# Shaping a nanobody against a phage head-tail adaptor

Our target is a putative phage head-tail adaptor of the SPP1 family, from Bacillota.

The target sequence, possibly a single domain: MVERLDKKIEVWGKVEVHDEELNEDTFQDAKIKDKPIWCKIIPQTGSLQKQQANTMLSSVTHKIKVRYGAGKDITQDMWLIHQGHRFDIKYILDPYFAHQFLEIFCEEIIGG

The starting nanobody: DVQLVESGGGLVQPGGSLRLSCAASGFGFIILNMGWFRQAPGKEREFIGAIDVNSGDTFYAVSVKGRFTISRDNSKNTLYLQMNSLRPEDTAVYYCAALILDLATGEVRPDYWGQGTLVTVSS

The two are predicted to dock like this:
Amino acid sequence: MVERLDKKIEVWGKVEVHDEELNEDTFQDAKIKDKPIWCKIIPQTGSLQKQQANTMLSSVTHKIKVRYGAGKDITQDMWLIHQGHRFDIKYILDPYFAHQFLEIFCEEIIGG
Amino acid sequence: DVQLVESGGGLVQPGGSLRLSCAASGFGFIILNMGWFRQAPGKEREFIGAIDVNSGDTFYAVSVKGRFTISRDNSKNTLYLQMNSLRPEDTAVYYCAALILDLATGEVRPDYWGQGTLVTVSS
Repeated sequence: MVERLDKKIEVWGKVEVHDEELNEDTFQDAKIKDKPIWCKIIPQTGSLQKQQANTMLSSVTHKIKVRYGAGKDITQDMWLIHQGHRFDIKYILDPYFAHQFLEIFCEEIIGG
Repeated sequence: DVQLVESGGGLVQPGGSLRLSCAASGFGFIILNMGWFRQAPGKEREFIGAIDVNSGDTFYAVSVKGRFTISRDNSKNTLYLQMNSLRPEDTAVYYCAALILDLATGEVRPDYWGQGTLVTVSS
């Protein structure tokens, strides 16, 4: 049986907010999408956990899979939240350029 | 280097079945996803389907959905394509492809290709 996207994840980012009292622009954490998007959260415990040190992907703990249309506007400066857990985005891949799914390679941030 | 070797192609009658294999080998790389493509003479290479090697999820192009099945044997690092209800339109060179994690750079590099295996569907 083909597995389905069975989890929901919030998409967050920094948004610029103008402070009228100070006449300055500031950045605030905010939800980028109004509603959570469907995803599959896949721990990278096997091959990625055994990778050699000093690679960019050595910090990746999870691969989060979303439908292309739901995730095509997600960028690496955003982060994802599932049940209070924060996932920082390291890399986003459109497998085979098929525009069916995006694979978002993430580091889960503990205590952060 | 990563090597992908396809096998199992041949001549089959319309309505027949055939199973293709793709053996993956290599050092220093981790295969993240694997897929199948085909190219008929004079045509562009067409995506057939793929499997996520961690989750086992599969997805298929509309042209083959319901007739073709992708599976993987992790113990043999081998990808399979089961083709049923074959039609003359399925005649093509079939290619296996992989997404590879480059351990030296940490980059995911798209698409490593095998040499291809010819499938001919003809009476």

Every structure here, and the effect of every edit, comes from computer prediction rather than measurement.

## The CDR2 and CDR3 loops

We begin with Ser55 to Arg and Gly106 to Phe in the binder, numbering straight along each chain. The model says this pair weakens the interface. In the starting design, Ser55 in CDR2 rests against target Ile42, while Gly106 in CDR3 just grazes target Thr55 and Met56. Both replacements are far bulkier, so crowding is plausible, but the variant has no reliable placement on the target in which to check that. The starting design stays as the running best.

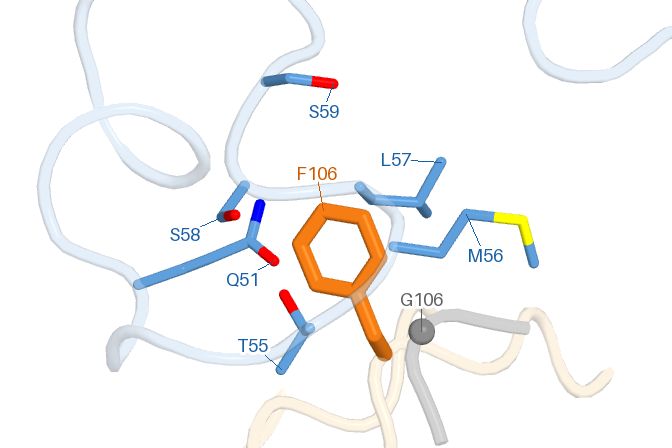
Gly106 to Phe is laid onto the earlier pose near target Thr55, Met56 and Leu57, with the old residue gray, the new one orange and the target's residues blue. Each close-up shows one of several predicted models, with close polar atoms joined by dashes; the description keeps to bonds found in a majority of the models.

Next come Leu101 to His and Thr105 to Trp. If these go ahead, the running best is predicted to remain the better binder. Binder Leu101 makes a hydrophobic contact with target Leu57, which a more polar histidine may serve less well. Binder Thr105 has no steady partner to begin with. We cannot tell where the new rings would settle, and we keep neither.

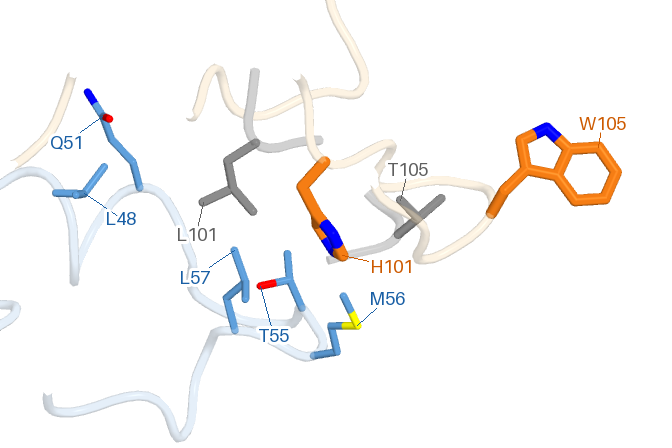
Leu101 to His and Thr105 to Trp appear with target Gln51, Thr55, Met56 and Leu57.

Now take Asn54 to Gly with Gly106 to Leu. This variant's modelled interaction loses strength against the running best. Binder Asn54 hydrogen-bonds to target Gln44, and glycine has no side chain to do that with. Leucine, meanwhile, adds bulk beside target Thr55 and Met56. Either could be the cost, since the new complex is too uncertain to read.

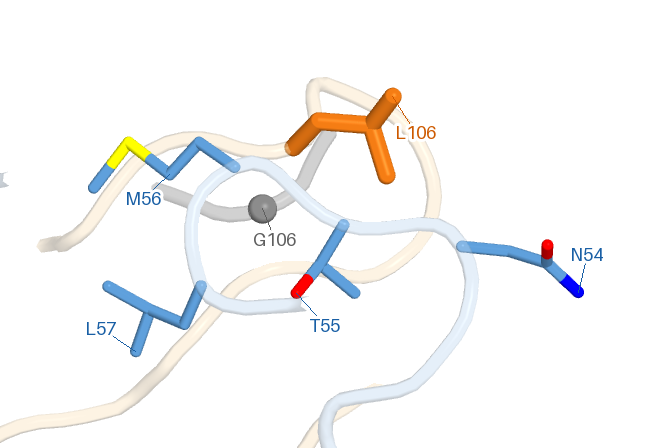
Gly106 to Leu is shown beside target Asn54, Thr55, Met56 and Leu57.

## Around target Tyr96 and the lysines

This round pairs Asn33 to Val with Phe59 to Ile, and the model reports a weaker interface. Binder Asn33, in CDR1, lies against target Tyr96, makes a backbone hydrogen bond to it, and also hydrogen-bonds to target Glu103. Binder Phe59 covers target Gln100 and Phe101. No dependable pose emerges, but we can infer two possible costs: valine lacks the polar amide, and isoleucine lacks the broad ring.

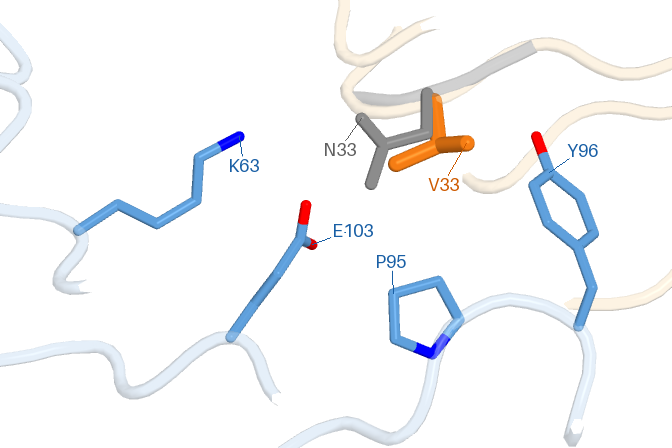
Asn33 to Val is overlaid on the earlier pose among target Lys63, Pro95, Tyr96 and Glu103.

What about Ser55 to Lys with Pro110 to Tyr? With those in place, we expect the running best to stay ahead as a binder. The small serine by target Ile42 becomes long and positive, in a loop that already faces target Lys40, Lys63 and Lys65. Repulsion would fit the earlier arginine too. But binder Pro110, though it has no lasting target contact, may help shape CDR3, and the variant's unsettled position leaves both readings open.

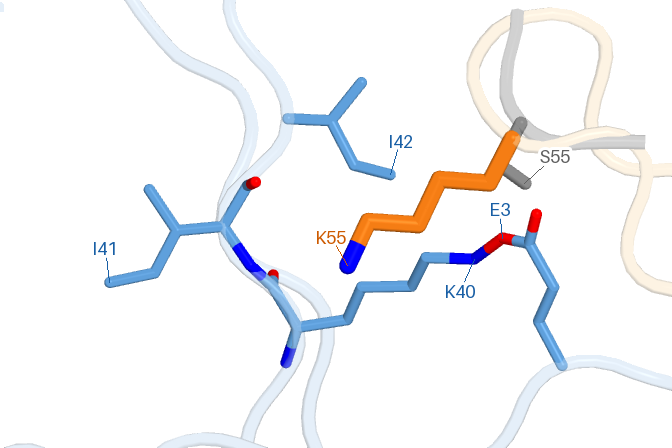
Ser55 to Lys is superimposed on the earlier pose near target Glu3, Lys40 and Ile42.

We turn to Ala50 to Tyr and Asp52 to Lys. The computed interaction is weaker than that of the running best. Binder Ala50 sits against target Tyr96, where a second large ring may not fit. Binder Asp52 forms a salt bridge with target Lys63, although it also lies near the negative target Glu103. Reversing its charge could ease that tension but would forfeit the bridge. The model offers no convincing arrangement for the pair.

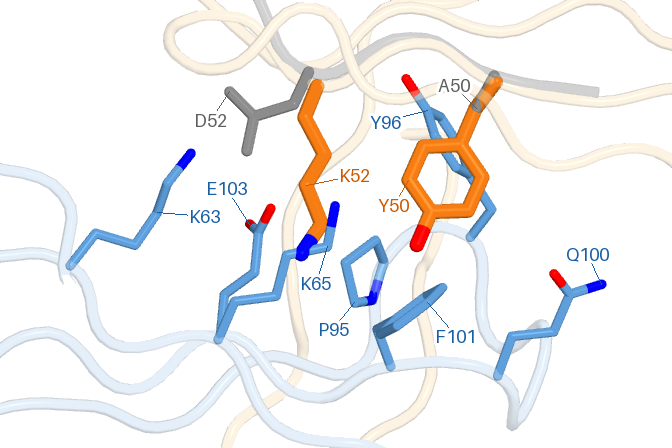
Ala50 to Tyr and Asp52 to Lys are laid onto the earlier pose by target Lys63, Lys65, Tyr96 and Glu103.

## The flanking contacts

Here we try Ile30 to Leu with Gly106 to Leu. According to the model, they weaken the interface. Binder Ile30 touches Gln51 on a target helix, and leucine changes only the branching. Position 106, next to target Thr55 and Met56, has now gained a side chain in three losing variants. That makes it a suspect, though we have no trustworthy geometry to separate these edits.

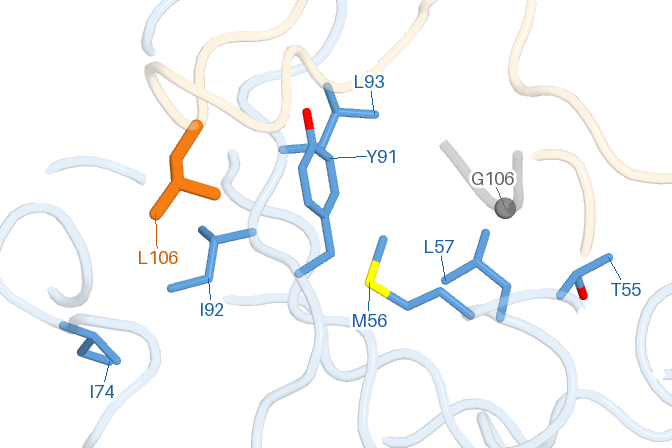
Gly106 to Leu is overlaid on the earlier pose with target Met56, Leu57, Tyr91 and Leu93.

The next round brings Asp57 to Lys and Val108 to Leu. If we make them, the running best is still predicted to bind better. Binder Asp57 bridges to both target Lys40 and Lys65, while sitting near the like charge of target Glu3. A lysine might suit that glutamate, but would face two positive neighbors. Binder Val108 leans on target Tyr91, and with the variant's placement unclear, we cannot say whether leucine fits there.

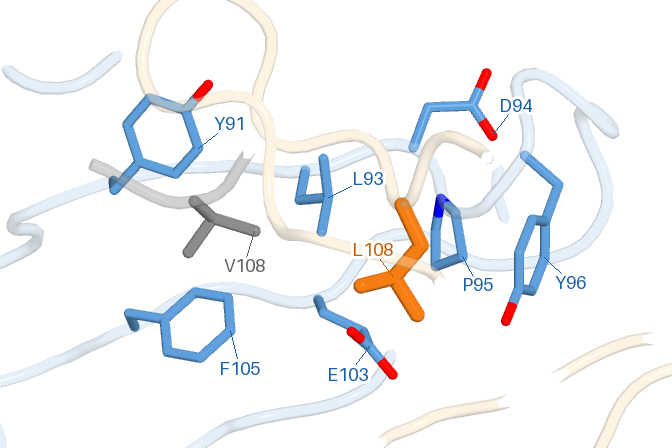
Val108 to Leu is superimposed on the earlier pose near target Tyr91, Leu93 and Pro95.

## CDR3 against target Leu93, Pro95 and Tyr96

Now consider Leu99 to Gln on its own. The predicted interaction gains strength over the running best. Binder Leu99 nestles against target Leu93, Pro95 and Tyr96, and glutamine touches the same residues, so the contacts alone do not explain the gain. Perhaps a polar tip is more comfortable beside the backbone of this target loop. We carry Gln99 forward.

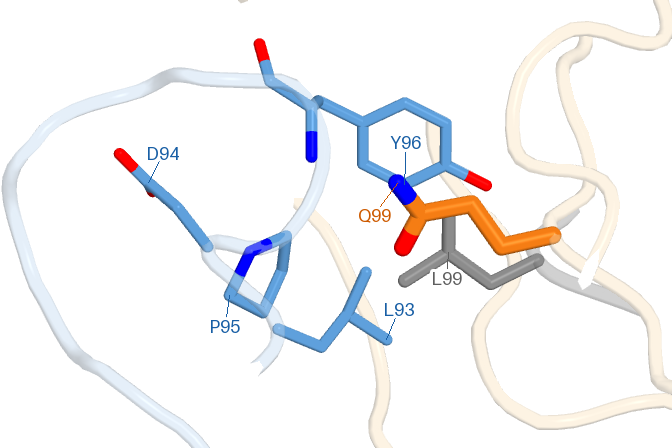
Leu99 to Gln is shown with target Leu93, Asp94, Pro95 and Tyr96.

From there we make Gln99 to Glu and Leu101 to Thr. The model says these strengthen the interface. Binder Glu99 keeps the glutamine's packing and adds a hydrogen bond to the backbone of target Tyr96, a natural job for a carboxylate. Binder Leu101, which by now reaches target Gln52, Thr55 and Leu57, shrinks to a threonine touching only Thr55. The new bond is a tempting explanation, but the edits arrive together. Both join the running best.

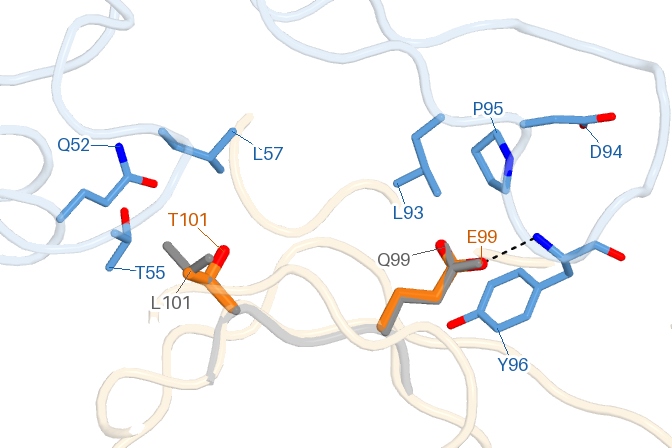
Gln99 to Glu and Leu101 to Thr appear with target Gln52, Thr55, Leu57, Pro95 and Tyr96.

## The charged patch and the target's loops

Next are Asp57 to Ser and Gly106 to Ala. Should they go ahead, the running best is expected to be the better binder by far. Serine removes the charge that pairs with target Lys40 and Lys65. Binder Gly106 now makes a backbone-to-backbone hydrogen bond with target Met56, and even a methyl group might disturb that close approach. These remain inferences, because the model cannot place the variant with any assurance.

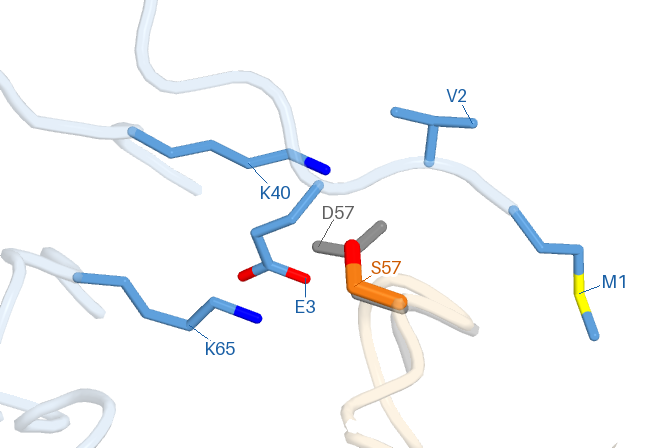
Asp57 to Ser is laid onto the earlier pose near target Glu3, Lys40 and Lys65.

We then combine Asp57 to Lys with Phe59 to Ile. The modelled interaction loses a great deal of strength against the running best. The pair removes both the acid that bridges to target Lys40 and Lys65 and the ring lying on target Gln100 and Phe101, and no clear binding arrangement results. Each edit has appeared in a losing variant before, but never alone, so we cannot divide the blame.

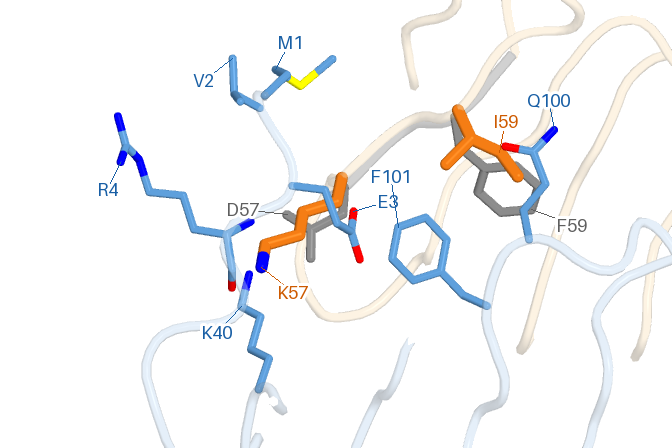
Asp57 to Lys and Phe59 to Ile are overlaid on the earlier pose with target Glu3, Lys40, Gln100 and Phe101.

This round makes Glu99 to Asp and Thr101 to Leu. The model finds a much weaker interface, with the nanobody sitting differently on the target. Binder residue 99 gives up its packing and its bond to the target Tyr96 backbone, and forms a salt bridge with target Lys50. Binder residue 101 leaves target Thr55 for the vacated Leu93, Pro95 and Tyr96. Aspartate has glutamate's charge but is one carbon shorter, so reach may be what is missing.

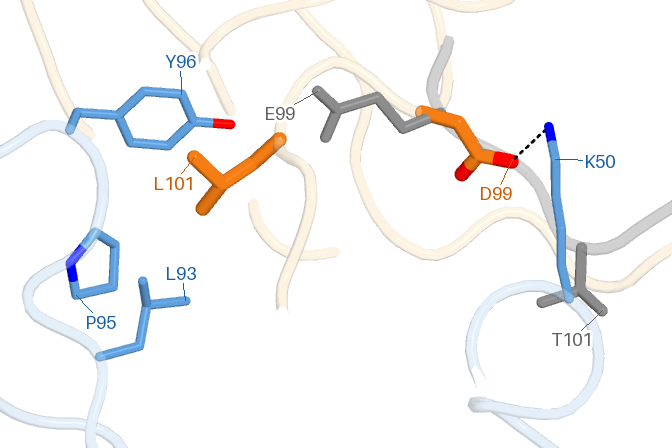
Glu99 to Asp and Thr101 to Leu appear with target Lys50, Leu93, Pro95 and Tyr96, the old binder laid onto the new pose.

Now we take Asn54 to Glu with Thr101 to Leu. If these go ahead, the running best is predicted to be outperformed. Binder residue 54 trades its hydrogen bond to target Gln44 for a salt bridge with Lys63 and contact with Leu48. Binder Leu101 spans target Gln52, Thr55 and Leu57, where threonine reached only Thr55. Elsewhere, binder Phe59 picks up target Pro95, binder Thr58 loses a hydrogen bond to the target Met1 backbone, and binder Val108 lets go of target Leu57.

Both the extra acid and the wider packing could help, and we keep both edits. Since leucine at 101 is acceptable here, the previous loss points more toward Asp99.

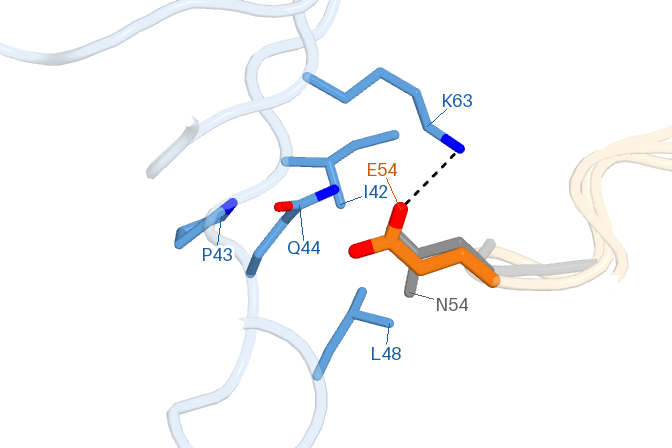
Asn54 to Glu is shown among target Ile42, Gln44, Leu48 and Lys63.

## Backbone contacts

We move to Met34 to Lys and Thr58 to Met. The model says they weaken the interface severely. Binder Met34 bonds to target Tyr96 through its backbone, and binder Thr58 only brushes target Met1 and Glu3. In nanobodies, the side chain at this methionine's position usually points into the core, so a charge there might unsettle the fold. With no credible pose, that is only a guess, and we keep neither edit.

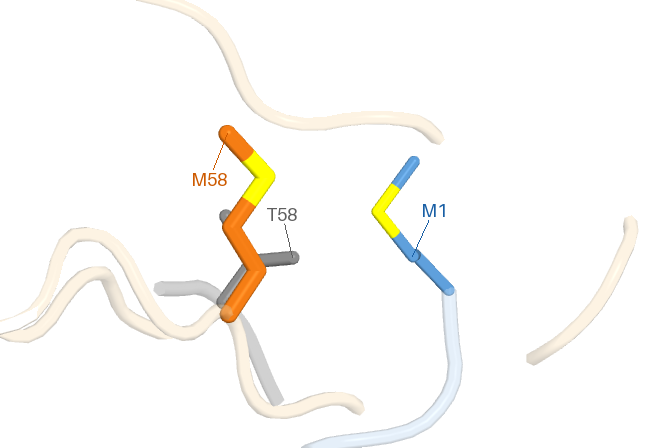
Thr58 to Met is superimposed on the earlier pose beside target Met1.

Now comes Gly106 to Trp alone. Its computed interaction falls far short of the running best. The tryptophan finds target Ser58, but the backbone hydrogen bond with target Met56 disappears. The losses spread: binder Ile30 leaves target Leu48, binder Ser55 loses its hydrogen bond to target Lys65, and binder Leu101 leaves target Gln52. Here we can attribute the loss to one edit. It suggests that glycine lets the two backbones meet, which fits every replacement tried at 106.

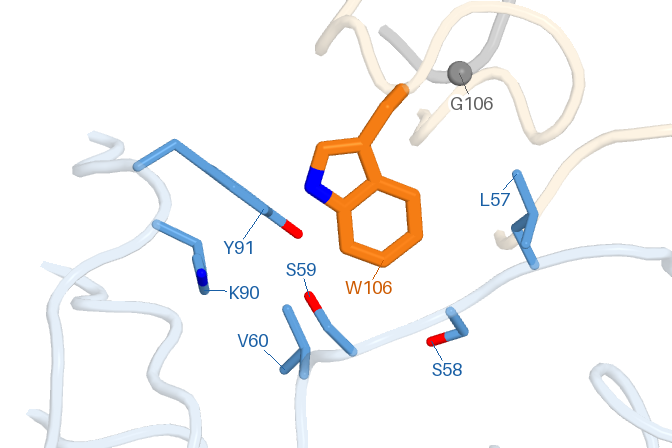
Gly106 to Trp appears with target Leu57, Ser58 and Tyr91, the old binder laid onto the new pose.

## The whole interface

The best design in this series differs from the start by Asn54 to Glu and Leu99 to Glu. It is predicted to bind far better, though the modelled interface is only moderately certain.

Its sequence: DVQLVESGGGLVQPGGSLRLSCAASGFGFIILNMGWFRQAPGKEREFIGAIDVESGDTFYAVSVKGRFTISRDNSKNTLYLQMNSLRPEDTAVYYCAAEILDLATGEVRPDYWGQGTLVTVSS

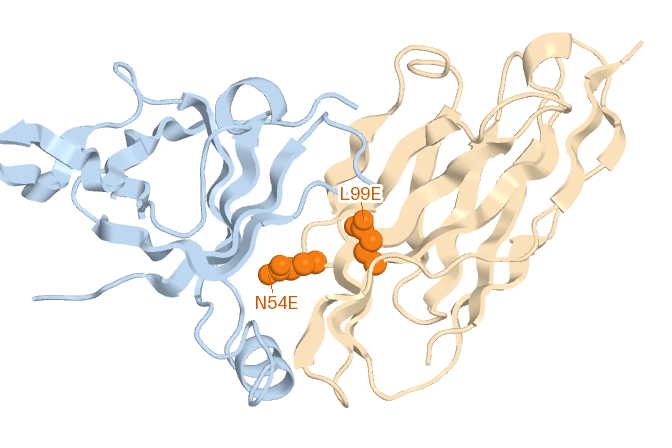
The whole complex shows the target in pale blue and the binder in pale orange, with side chains that differ from the start as orange spheres.

So what does this target want? The predictions favor a cradle around its Tyr96, built from binder Asn33, aromatic Phe37 and Phe47, small Ala50 and Ala97, and backbone bonds from binder residues 33 to 35. At binder position 99 they favor a glutamate, long enough to pack and to reach that tyrosine's backbone.

Opposite target Lys40, Lys63 and Lys65, they favor an acidic CDR2, with Asp52, Glu54 and Asp57 around a small Ser55. The preferred design also keeps binder Phe59 on target Phe101, binder Leu101 on target Leu57, binder Val108 on target Tyr91, and a glycine at 106 against the backbone of target Met56.

The clearest thing to avoid is bulk at binder position 106. On the less direct evidence of paired edits, the predictions also discourage positive charges in CDR2 or at 34, a large ring at 50, a shorter acid at 99, and giving up Asn33, Asp57 or Phe59.